# Reshaping an antibody interface with a DUF4426 protein

The target was a DUF4426 domain-containing protein from an unclassified Marinobacterium: MKKQVTASLFAGSLALVSIGVWAEDCKVKTYVSASEELSEHVADLYGFERKPSLGYLTITCVDPVTFGSYQFEDPKVRVSGSTGDVVLEMREFYEGMRIMYTANFPFTHGEVTRFSVVTDLKETDAQLNHQFEQRLFNR

The starting binder was an antibody Fv: VH: EVQLVESGGNLVQPGGSLRLSCEVSGFTVSDYYMSWVRQAPGQGLEWLSIIMKSGVIQYAESVKDRFTISRPDSKNTLYLQMNSLRAEDTGTYFCARDFVRTPGLMDVWGQGTTVTVSS VL: DIQMTQSPSSLSASVGDRVTITCQASQDIDKYLNWYQQKPGKAPKLLIYGASNLQTGVSSKFSGSGSGTHFTLTISSLQPEDIATYYCQQYESTPLSFGGGTKVEIK

This is the structural model for those sequences.
């Protein structure tokens, strides 16, 4: 089994797409953005709040063979910044047929925000342990 | 042993209703994505509906608002309630279990039950 | 909505022949494609999933390939028990959709 860490960086407060670490038998994908960069329609559709210094994060873990999404067991994310750490519960939602996990998190304009997601994967003995980071900006 | 058995197919007049059942053994129905698929006589396969493990439901446009999929927790059975039936609903109806994490990957099928809609 | 086009709609071949069936998607579905075998009066049986992965218990005479919009199912050596209709099916998005089927017969 191989763990693979992959990150993609984009300039500014636009979306950062990260092709993440392979945890045992899954491919991790993350998406992180400042909440004000979401359209009002998208924010309403997914139930995300749009306001300054609030970000949103999604994560999914995909089987590379069947392309199905793993369910997470009570997932939490540790979010670290200059003002300290916070641990947030992640909410499950569906994008079409894909299961994704999301959280809204505080960030400081122009500073790097760091994320650590650790969760057991349902219906397997595997655990996801994934770290990544993003610099975020207010509008 | 994993098994799906459909029942409830019958002859019915246009505008009528039927409820199909899919009795499941060897697994818990709510642990899987479950689908209904039909096949008109001499024709190909047509997906009708899926119920997600979360309970989220999607339908093909051809049956939306007329058909209702359900899986009551107490019965380990998948149902398809069919209302306002039309001649084009004639066919064999299959229930299928999707792979545990993969909606649309139908790995186990029942033998089907036949519905005929005729005046 | 994603439409799946199979060809040929039917074919006839001799015992031992290599048979190839094709399936085309109306838009990119990556590798989200399954192949099913259906014998007369029976339910479909999953053969290949994710474009190229052989389902447990299925003969290795069956193989699948392709990605994006063009996919193939190959039967390496046709036998009488392979007389059936074969369907492709995409699972990239709902509504799920099947190809029209390819009926395979022995000459």
């Amino acid at each position: 089994m191989k763990k693979q860490v992959t990150a993609s960086l984009f300039a500014g407060s636009l979306a950062l797409v990260s092709i993440g670490v392979w945890a045992e038998d899954c491919k991790v994908k993350t998406y992180v953005s400042a909440s004000e960069e979401l359209s009002e329609h998208v924010a309403d559709l997914y139930g995300f709040e749009r306001k300054p210094s609030l970000g949103y994060l999604t994560i999914t873990c995909v089987d590379p063979v069947t392309f199905g999404s793993y369910q997470f067991e009570d997932p939490k994310v540790r979010v670290s910044g200059s003002t300290g750490d916070v641990v947030l519960e992640m909410r499950e939602f569906y994008e079409g047929m894909r299961i994704m996990y999301t959280a809204n998190f505080p960030f400081t304009h122009g500073e790097v925000t760091r994320f650590s997601v650790v969760t057991d994967l349902k219906e397997t003995d595997a655990q996801l342990n994934h770290q990544f980071e993003q610099r975020l900006f207010n509008r | 042993e994993v098994q799906l058995v459909e029942s409830g197919g019958n002859l019915v007049q246009p505008g009528g209703s039927l409820r199909l059942s899919c009795e499941v053994s060897g697994f818990t129905v709510s642990d899987y994505y479950m689908s209904w698929v039909r096949q008109a006589p001499g024709q190909g396969l047509e997906w009708l509906s899926i119920i997600m493990k979360s309970g989220v439901i999607q339908y093909a446009e051809s049956v939306k608002d007329r058909f209702t999929i359900s899986r009551p927790d107490s019965k380990n059975t998948l149902y398809l309630q069919m209302n306002s039936l039309r001649a084009e609903d004639t066919g064999t109806y299959f229930c299928a279990r999707d792979f545990v994490r993969t909606p649309g990957l139908m790995d186990v099928w029942g033998q089907g039950t036949t519905v005929t809609v005729s005046s | 909505d994603i439409q799946m086009t199979q060809s040929p709609s039917s074919l006839s071949a001799s015992v031992g022949d290599r048979v190839t069936i094709t399936c085309q998607a109306s838009q990119d579905i990556d590798k989200y494609l399954n192949w099913y075998q259906q014998k007369p009066g029976k339910a479909p049986k999953l053969l290949i999933y994710g474009a190229s992965n052989l389902q447990t218990g299925v003969s290795s005479k069956f193989s699948g390939s392709g990605s994006g919009t063009h996919f193939t199912l190959t039967i390496s050596s046709l036998q009488p028990e392979d007389i059936a209709t074969y369907y492709c099916q995409q699972y990239e998005s709902t509504p799920l959709s099947f190809g029209g089927g390819t009926k395979v017969e022995i000459k």

Binder residues carry HC or LC for heavy or light chain and are numbered sequentially along each chain, not by an antibody scheme. All structures were modeled, and every verdict on binding is a prediction drawn from them, not a measurement.

The site had two main parts. One was a target loop running from Val65 to Tyr70, met by CDR-H3 and the light chain. The other ran from target Tyr94 to Ile99, where strand residues flanked a loop bearing Met97, a hydrophobic side chain touched by both antibody chains. Target Glu123 also formed a salt bridge with HC Lys53. Each step applied its swaps to the working design, meaning the best one up to that point.

## Around target Met97

With HC p.Met52Trp + HC p.Gln58Phe + LC p.Glu92Tyr in place, predicted binding was stronger than for the starting Fv. HC Trp52 kept methionine's contacts with target Tyr94 and Met97 and also reached Ile99. LC Glu92 had only grazed target Met97, whereas tyrosine made backbone hydrogen bonds with Met97 and Arg98 and lay against Arg98. HC Phe58 lost glutamine's faint touch on target Gly96.

The added aromatic packing may have outweighed losses elsewhere, including a salt bridge from HC Arg101 to target Asp63, but no single swap can take the credit. All three entered the working design.

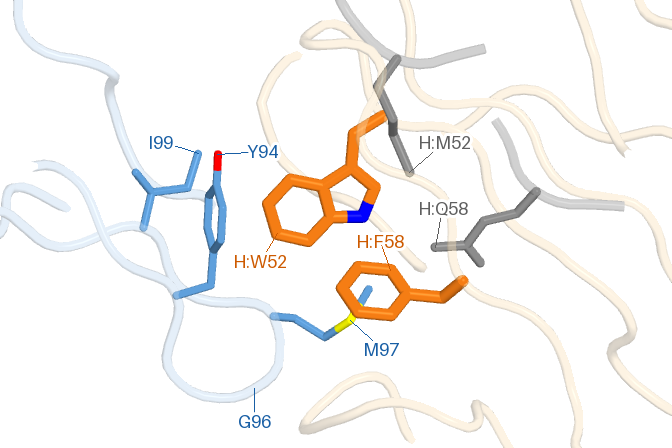
HC p.Met52Trp + HC p.Gln58Phe beside target Tyr94, Gly96, Met97 and Ile99, with old side chains gray, new ones orange and target residues blue. Throughout, dashed lines are the polar contacts of just the one model drawn; the text follows the consensus of the predictions, so the two can differ.

## Along the target's Val65 to Tyr70 loop

HC p.Thr102Asp, applied to this binder, yielded a far looser predicted complex. Threonine had hydrogen-bonded to target Thr66 and nestled against Thr66 and Gly68. The variant could not be placed reliably, so its contacts are unknown, though burying a charge in a spot fitted to a small neutral residue would plausibly be costly. Threonine stayed.

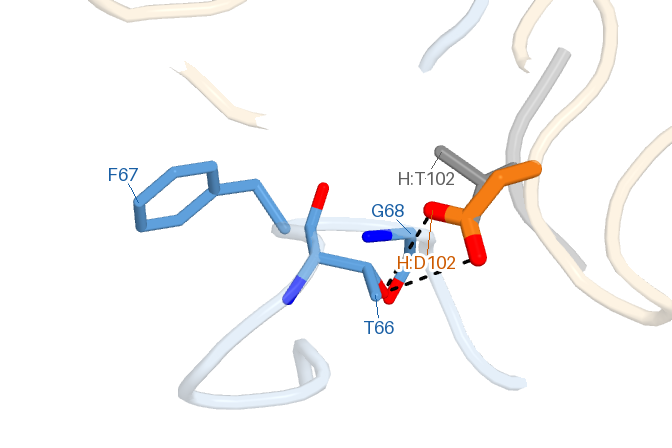
HC p.Thr102Asp with target Thr66, Phe67 and Gly68.

The next swap, LC p.Asn53Asp, weakened predicted affinity. Both residues rested against target Val65, but only asparagine hydrogen-bonded to its backbone. An amide can donate a hydrogen to a backbone carbonyl and a charged carboxylate cannot, which probably explains why such similar shapes fared differently. The swap was dropped.

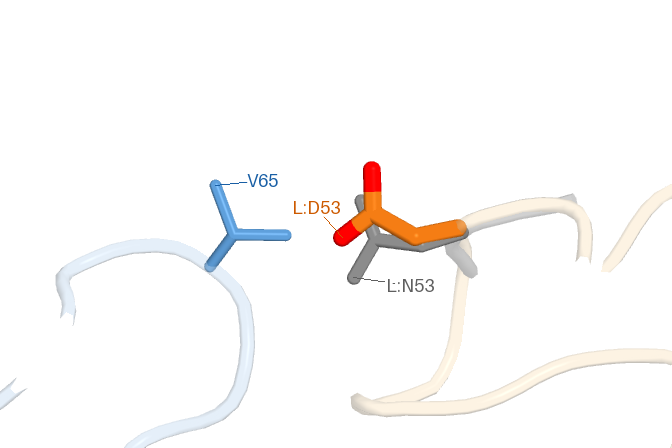
LC p.Asn53Asp next to target Val65.

The HC p.Phe99Met + LC p.Lys31Gly variant outperformed the working design in modeled binding. HC Met99 packed against target Thr66 as phenylalanine had, while removing the LC Lys31 side chain left only a glancing contact with target Phe67. These contacts do not explain the gain, and the two contributions were not separated. Both swaps were carried forward.

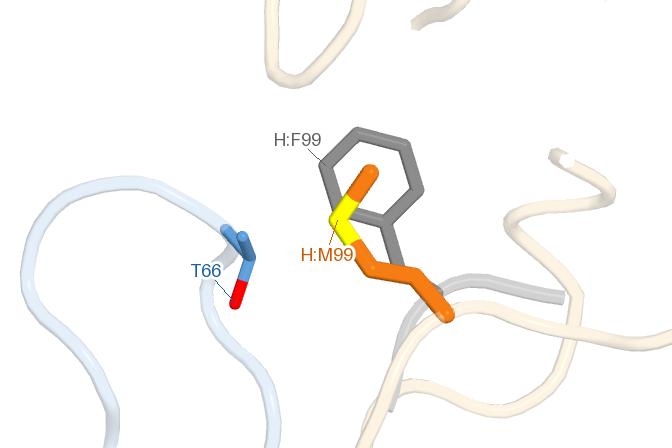
HC p.Phe99Met beside target Thr66.

With HC p.Val56Ile + LC p.Tyr32Lys in place, computed binding was weaker. The larger HC Ile56 made fuller contact with target Tyr94. LC Lys32 still met target Phe67, but neither it nor LC Tyr92 packed against Arg98 any longer. Trading a broad ring for a positive charge near an arginine may have been unfavorable, although the pairing leaves that uncertain. Neither swap was kept.

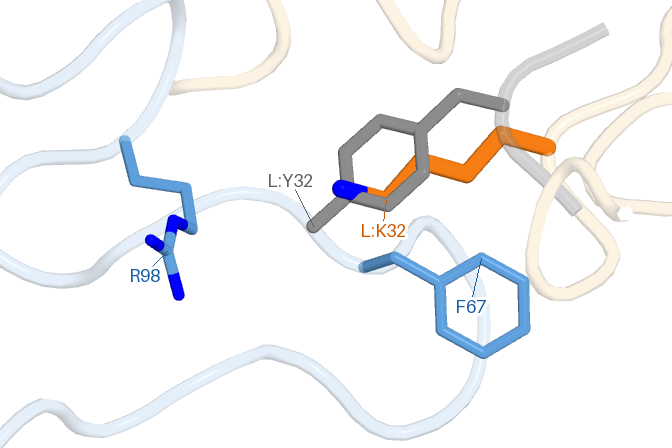
LC p.Tyr32Lys with target Phe67 and Arg98.

## The middle of CDR-H3

HC p.Pro103Ala yielded a binder predicted to be about equivalent to the working design. Proline had packed against target Met97, which the smaller alanine only brushed. Nearby, HC Arg101 lost its packing against target Ser69 and a hydrogen bond to Tyr70. Those losses apparently cost little overall, but without a gain the working design retained proline.

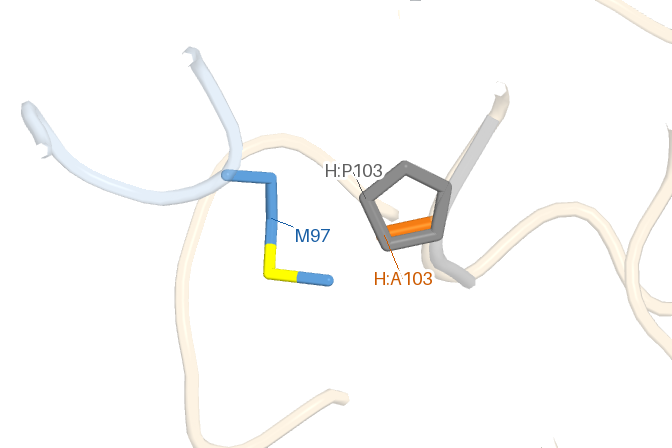
HC p.Pro103Ala beside target Met97.

The pair HC p.Arg101Trp + LC p.Leu96Val sharply weakened predicted affinity. HC Arg101 had lain along target Ser69 and Tyr70, bonding backbone to backbone with the first and hydrogen-bonding to the second, while LC Leu96 had touched target Met97. No dependable model of the new complex emerged. A rigid indole may have disturbed the backbone pairing, or the shorter valine may have fallen short of Met97. Both were discarded.

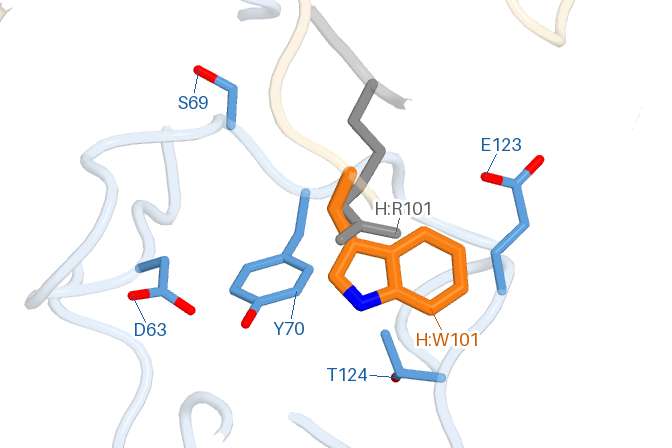
HC p.Arg101Trp among target Asp63, Ser69, Tyr70, Glu123 and Thr124.

## The light chain opposite target Phe67

The LC p.Tyr32Trp + LC p.Tyr49Met + LC p.Thr94Ala variant roughly paralleled the working design in predicted binding. LC Trp32 preserved the packing against target Phe67 and Arg98, as another broad ring might. LC Met49 made thinner contact with target Val65 and Thr66, as did LC Ala94 with Met97, while HC Arg101 gained contact with target Gly68. Gains and losses may have cancelled, and the swaps were not adopted.

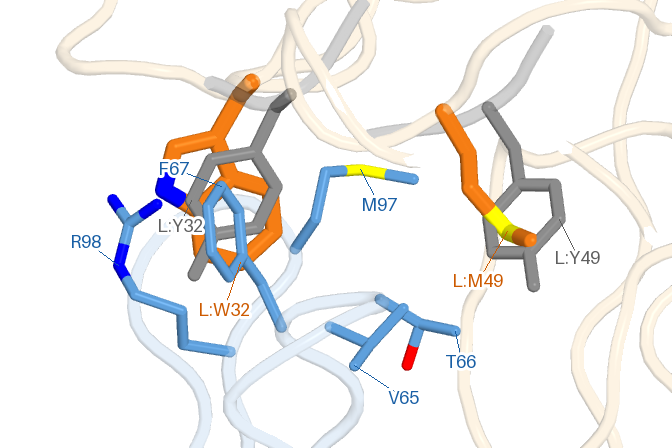
LC p.Tyr32Trp + LC p.Tyr49Met with target Val65, Thr66, Phe67, Met97 and Arg98.

With LC p.Tyr32Asn + LC p.Tyr49Trp + LC p.Tyr91Pro in place, expected binding was far weaker, and the binder's position became uncertain. Three tyrosines facing the same target loop had gone at once: LC Tyr32 against Phe67, LC Tyr49 against Val65 and Thr66, and LC Tyr91 hydrogen-bonded to the Thr66 backbone. Proline cannot donate a hydrogen bond and might have reshaped CDR-L3, but any of the swaps could have contributed. The tyrosines stayed.

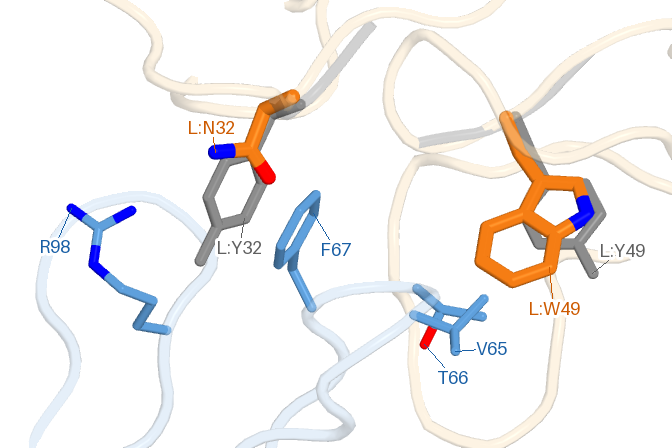
LC p.Tyr49Trp + LC p.Tyr32Asn, laid onto the earlier design's pose, with target Val65, Thr66, Phe67 and Arg98.

LC p.Gly50Phe, applied alone, yielded a much looser binder by prediction. Glycine had sat just within reach of target Val65 and Phe67. The variant gave no trustworthy arrangement to inspect, but there was probably too little room for a phenyl ring. A position with little contact does not necessarily offer space to fill. Glycine was retained.

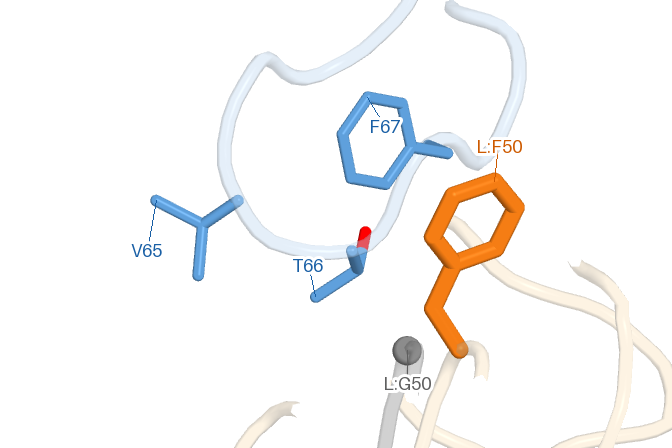
LC p.Gly50Phe with target Val65, Thr66 and Phe67.

## The heavy chain opposite target Tyr94 to Ile99

HC p.Tyr33Ile improved predicted affinity. Tyrosine had only skimmed target Ile99, and isoleucine made no lasting target contact, so the benefit seems to have been indirect. HC Trp52 gained a hydrogen bond to the backbone of target Gly96 and packing against Arg98, and HC Phe58 settled against target Tyr94, although LC Tyr92 stopped packing against Arg98. A smaller side chain in CDR-H1 may have let the CDR-H2 rings seat more closely. The swap joined the working design.

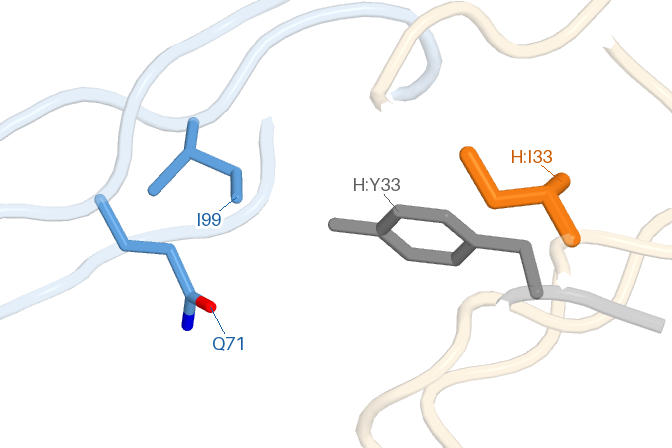
HC p.Tyr33Ile with target Gln71 and Ile99.

The HC p.Phe58Asn + HC p.Pro103Val variant greatly underperformed that design in computed binding. HC Phe58 had covered target Tyr94 and Gly96, whereas asparagine held no stable contact. Target Gly96 also lost its hydrogen bond from HC Trp52 and its packing with LC Thr94. HC Val103 still touched target Met97, so the contacts point toward the missing ring, though branched valine could also have strained CDR-H3. The pair was rejected.

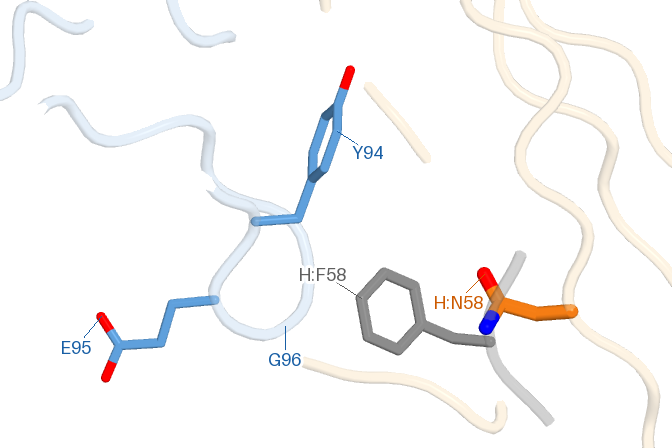
HC p.Phe58Asn with target Tyr94, Glu95 and Gly96.

## Beside target Phe67 and Met97

With LC p.Tyr32Phe in place, predicted binding was far weaker than for the working design. Both rings packed against target Phe67, so the contacts leave the drop unexplained. Only a hydroxyl was removed, yet tryptophan, which also lacks one, had been tolerated alongside other swaps. Even a conservative swap therefore needs checking. Tyrosine remained.

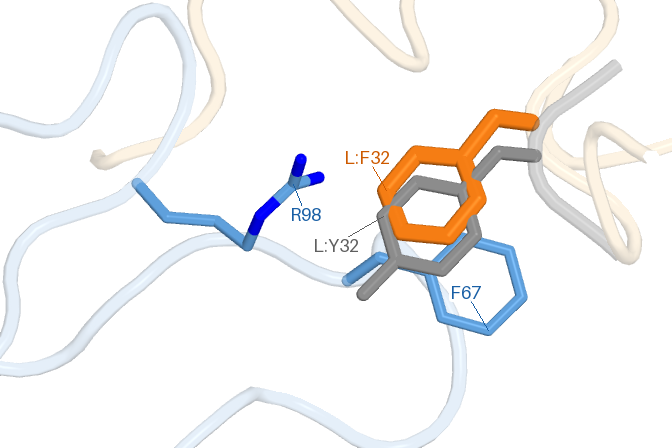
LC p.Tyr32Phe with target Phe67 and Arg98.

LC p.Gly31Ala + LC p.Tyr32Leu + LC p.Gly50Asn, applied together, yielded a looser modeled binder. LC Asn50 added a hydrogen bond to the backbone of target Val65, and LC Leu32 still touched target Phe67. However, LC Ala31 lost glycine's slight contact with Phe67, and LC Tyr91 no longer packed against it. Poorer enclosure of that ring may have outweighed the new bond. None of these swaps was kept.

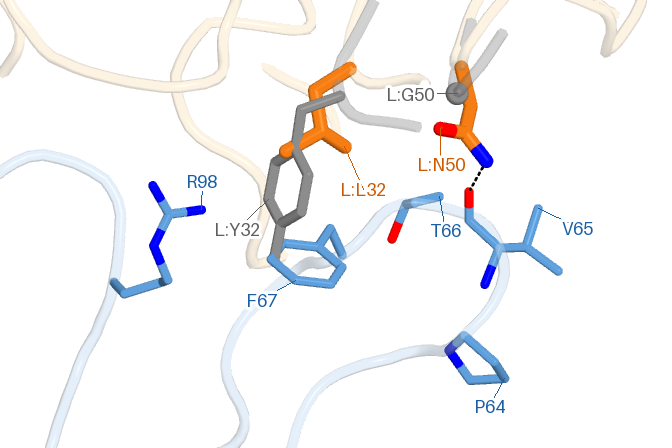
LC p.Tyr32Leu + LC p.Gly50Asn with target Pro64, Val65, Thr66, Phe67 and Arg98.

HC p.Pro103Ala, tried again on the current working design, improved predicted affinity and was kept. This time alanine maintained the packing against target Met97, and LC Tyr92 regained its contact with target Arg98. The only sequence difference from the earlier, neutral attempt was HC Ile33, which suggests that it had altered the fit enough for a smaller residue to suit HC position 103.

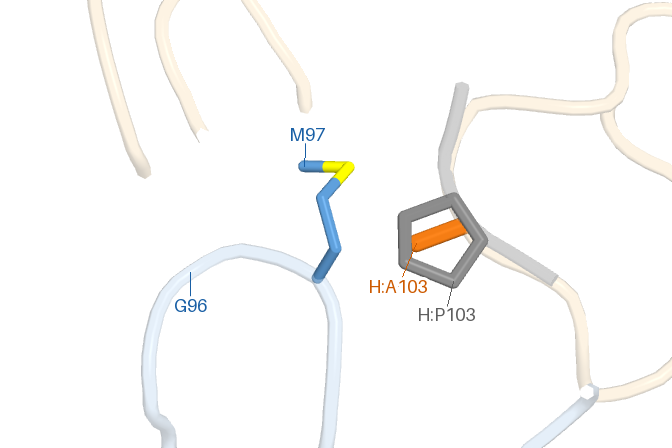
HC p.Pro103Ala with target Gly96 and Met97.

## The interface as a whole

The best design combined HC p.Tyr33Ile + p.Met52Trp + p.Gln58Phe + p.Phe99Met + p.Pro103Ala with LC p.Lys31Gly + p.Glu92Tyr. Its predicted binding was far stronger than at the start, and its interface was modeled with confidence.

Its sequence was: VH: EVQLVESGGNLVQPGGSLRLSCEVSGFTVSDYIMSWVRQAPGQGLEWLSIIWKSGVIFYAESVKDRFTISRPDSKNTLYLQMNSLRAEDTGTYFCARDMVRTAGLMDVWGQGTTVTVSS VL: DIQMTQSPSSLSASVGDRVTITCQASQDIDGYLNWYQQKPGKAPKLLIYGASNLQTGVSSKFSGSGSGTHFTLTISSLQPEDIATYYCQQYYSTPLSFGGGTKVEIK

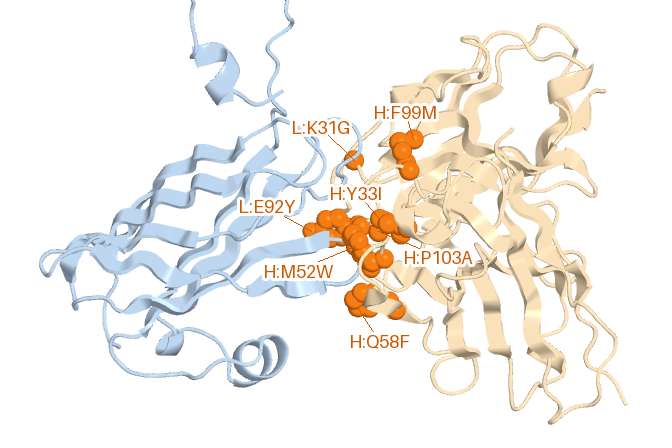
The whole final complex, with the target pale blue, the binder pale orange and side chains that differ from the start as orange spheres.

Over target Tyr94 to Ile99, the predictions favored aromatic side chains: tryptophan at HC 52, phenylalanine at HC 58 and tyrosine at LC 92, which arrived as a group. They also favored isoleucine over tyrosine at HC 33 and, in that setting, alanine at HC 103, which joined HC Ile50, HC Trp52, LC Thr94 and LC Leu96 around target Met97.

Along target Val65 to Tyr70, they favored keeping the hydrogen bonds from HC Thr102 and LC Tyr91 to Thr66, from LC Asn53 to Val65, and from the HC Arg101 backbone to Ser69. Target Phe67 was well served by LC Tyr32 and LC Tyr91, with glycine nearby at LC 31 and LC 50. Salt bridges from HC Lys53 to target Glu123 and from LC Asp30 to target Lys27 completed the modeled interface, though neither position was varied.

The predictions argued most directly against aspartate at HC 102 or LC 53 and phenylalanine at LC 32 or LC 50. They also disfavored combinations that removed HC Phe58, HC Arg101 or LC Tyr91, or that left LC 32 without an aromatic ring.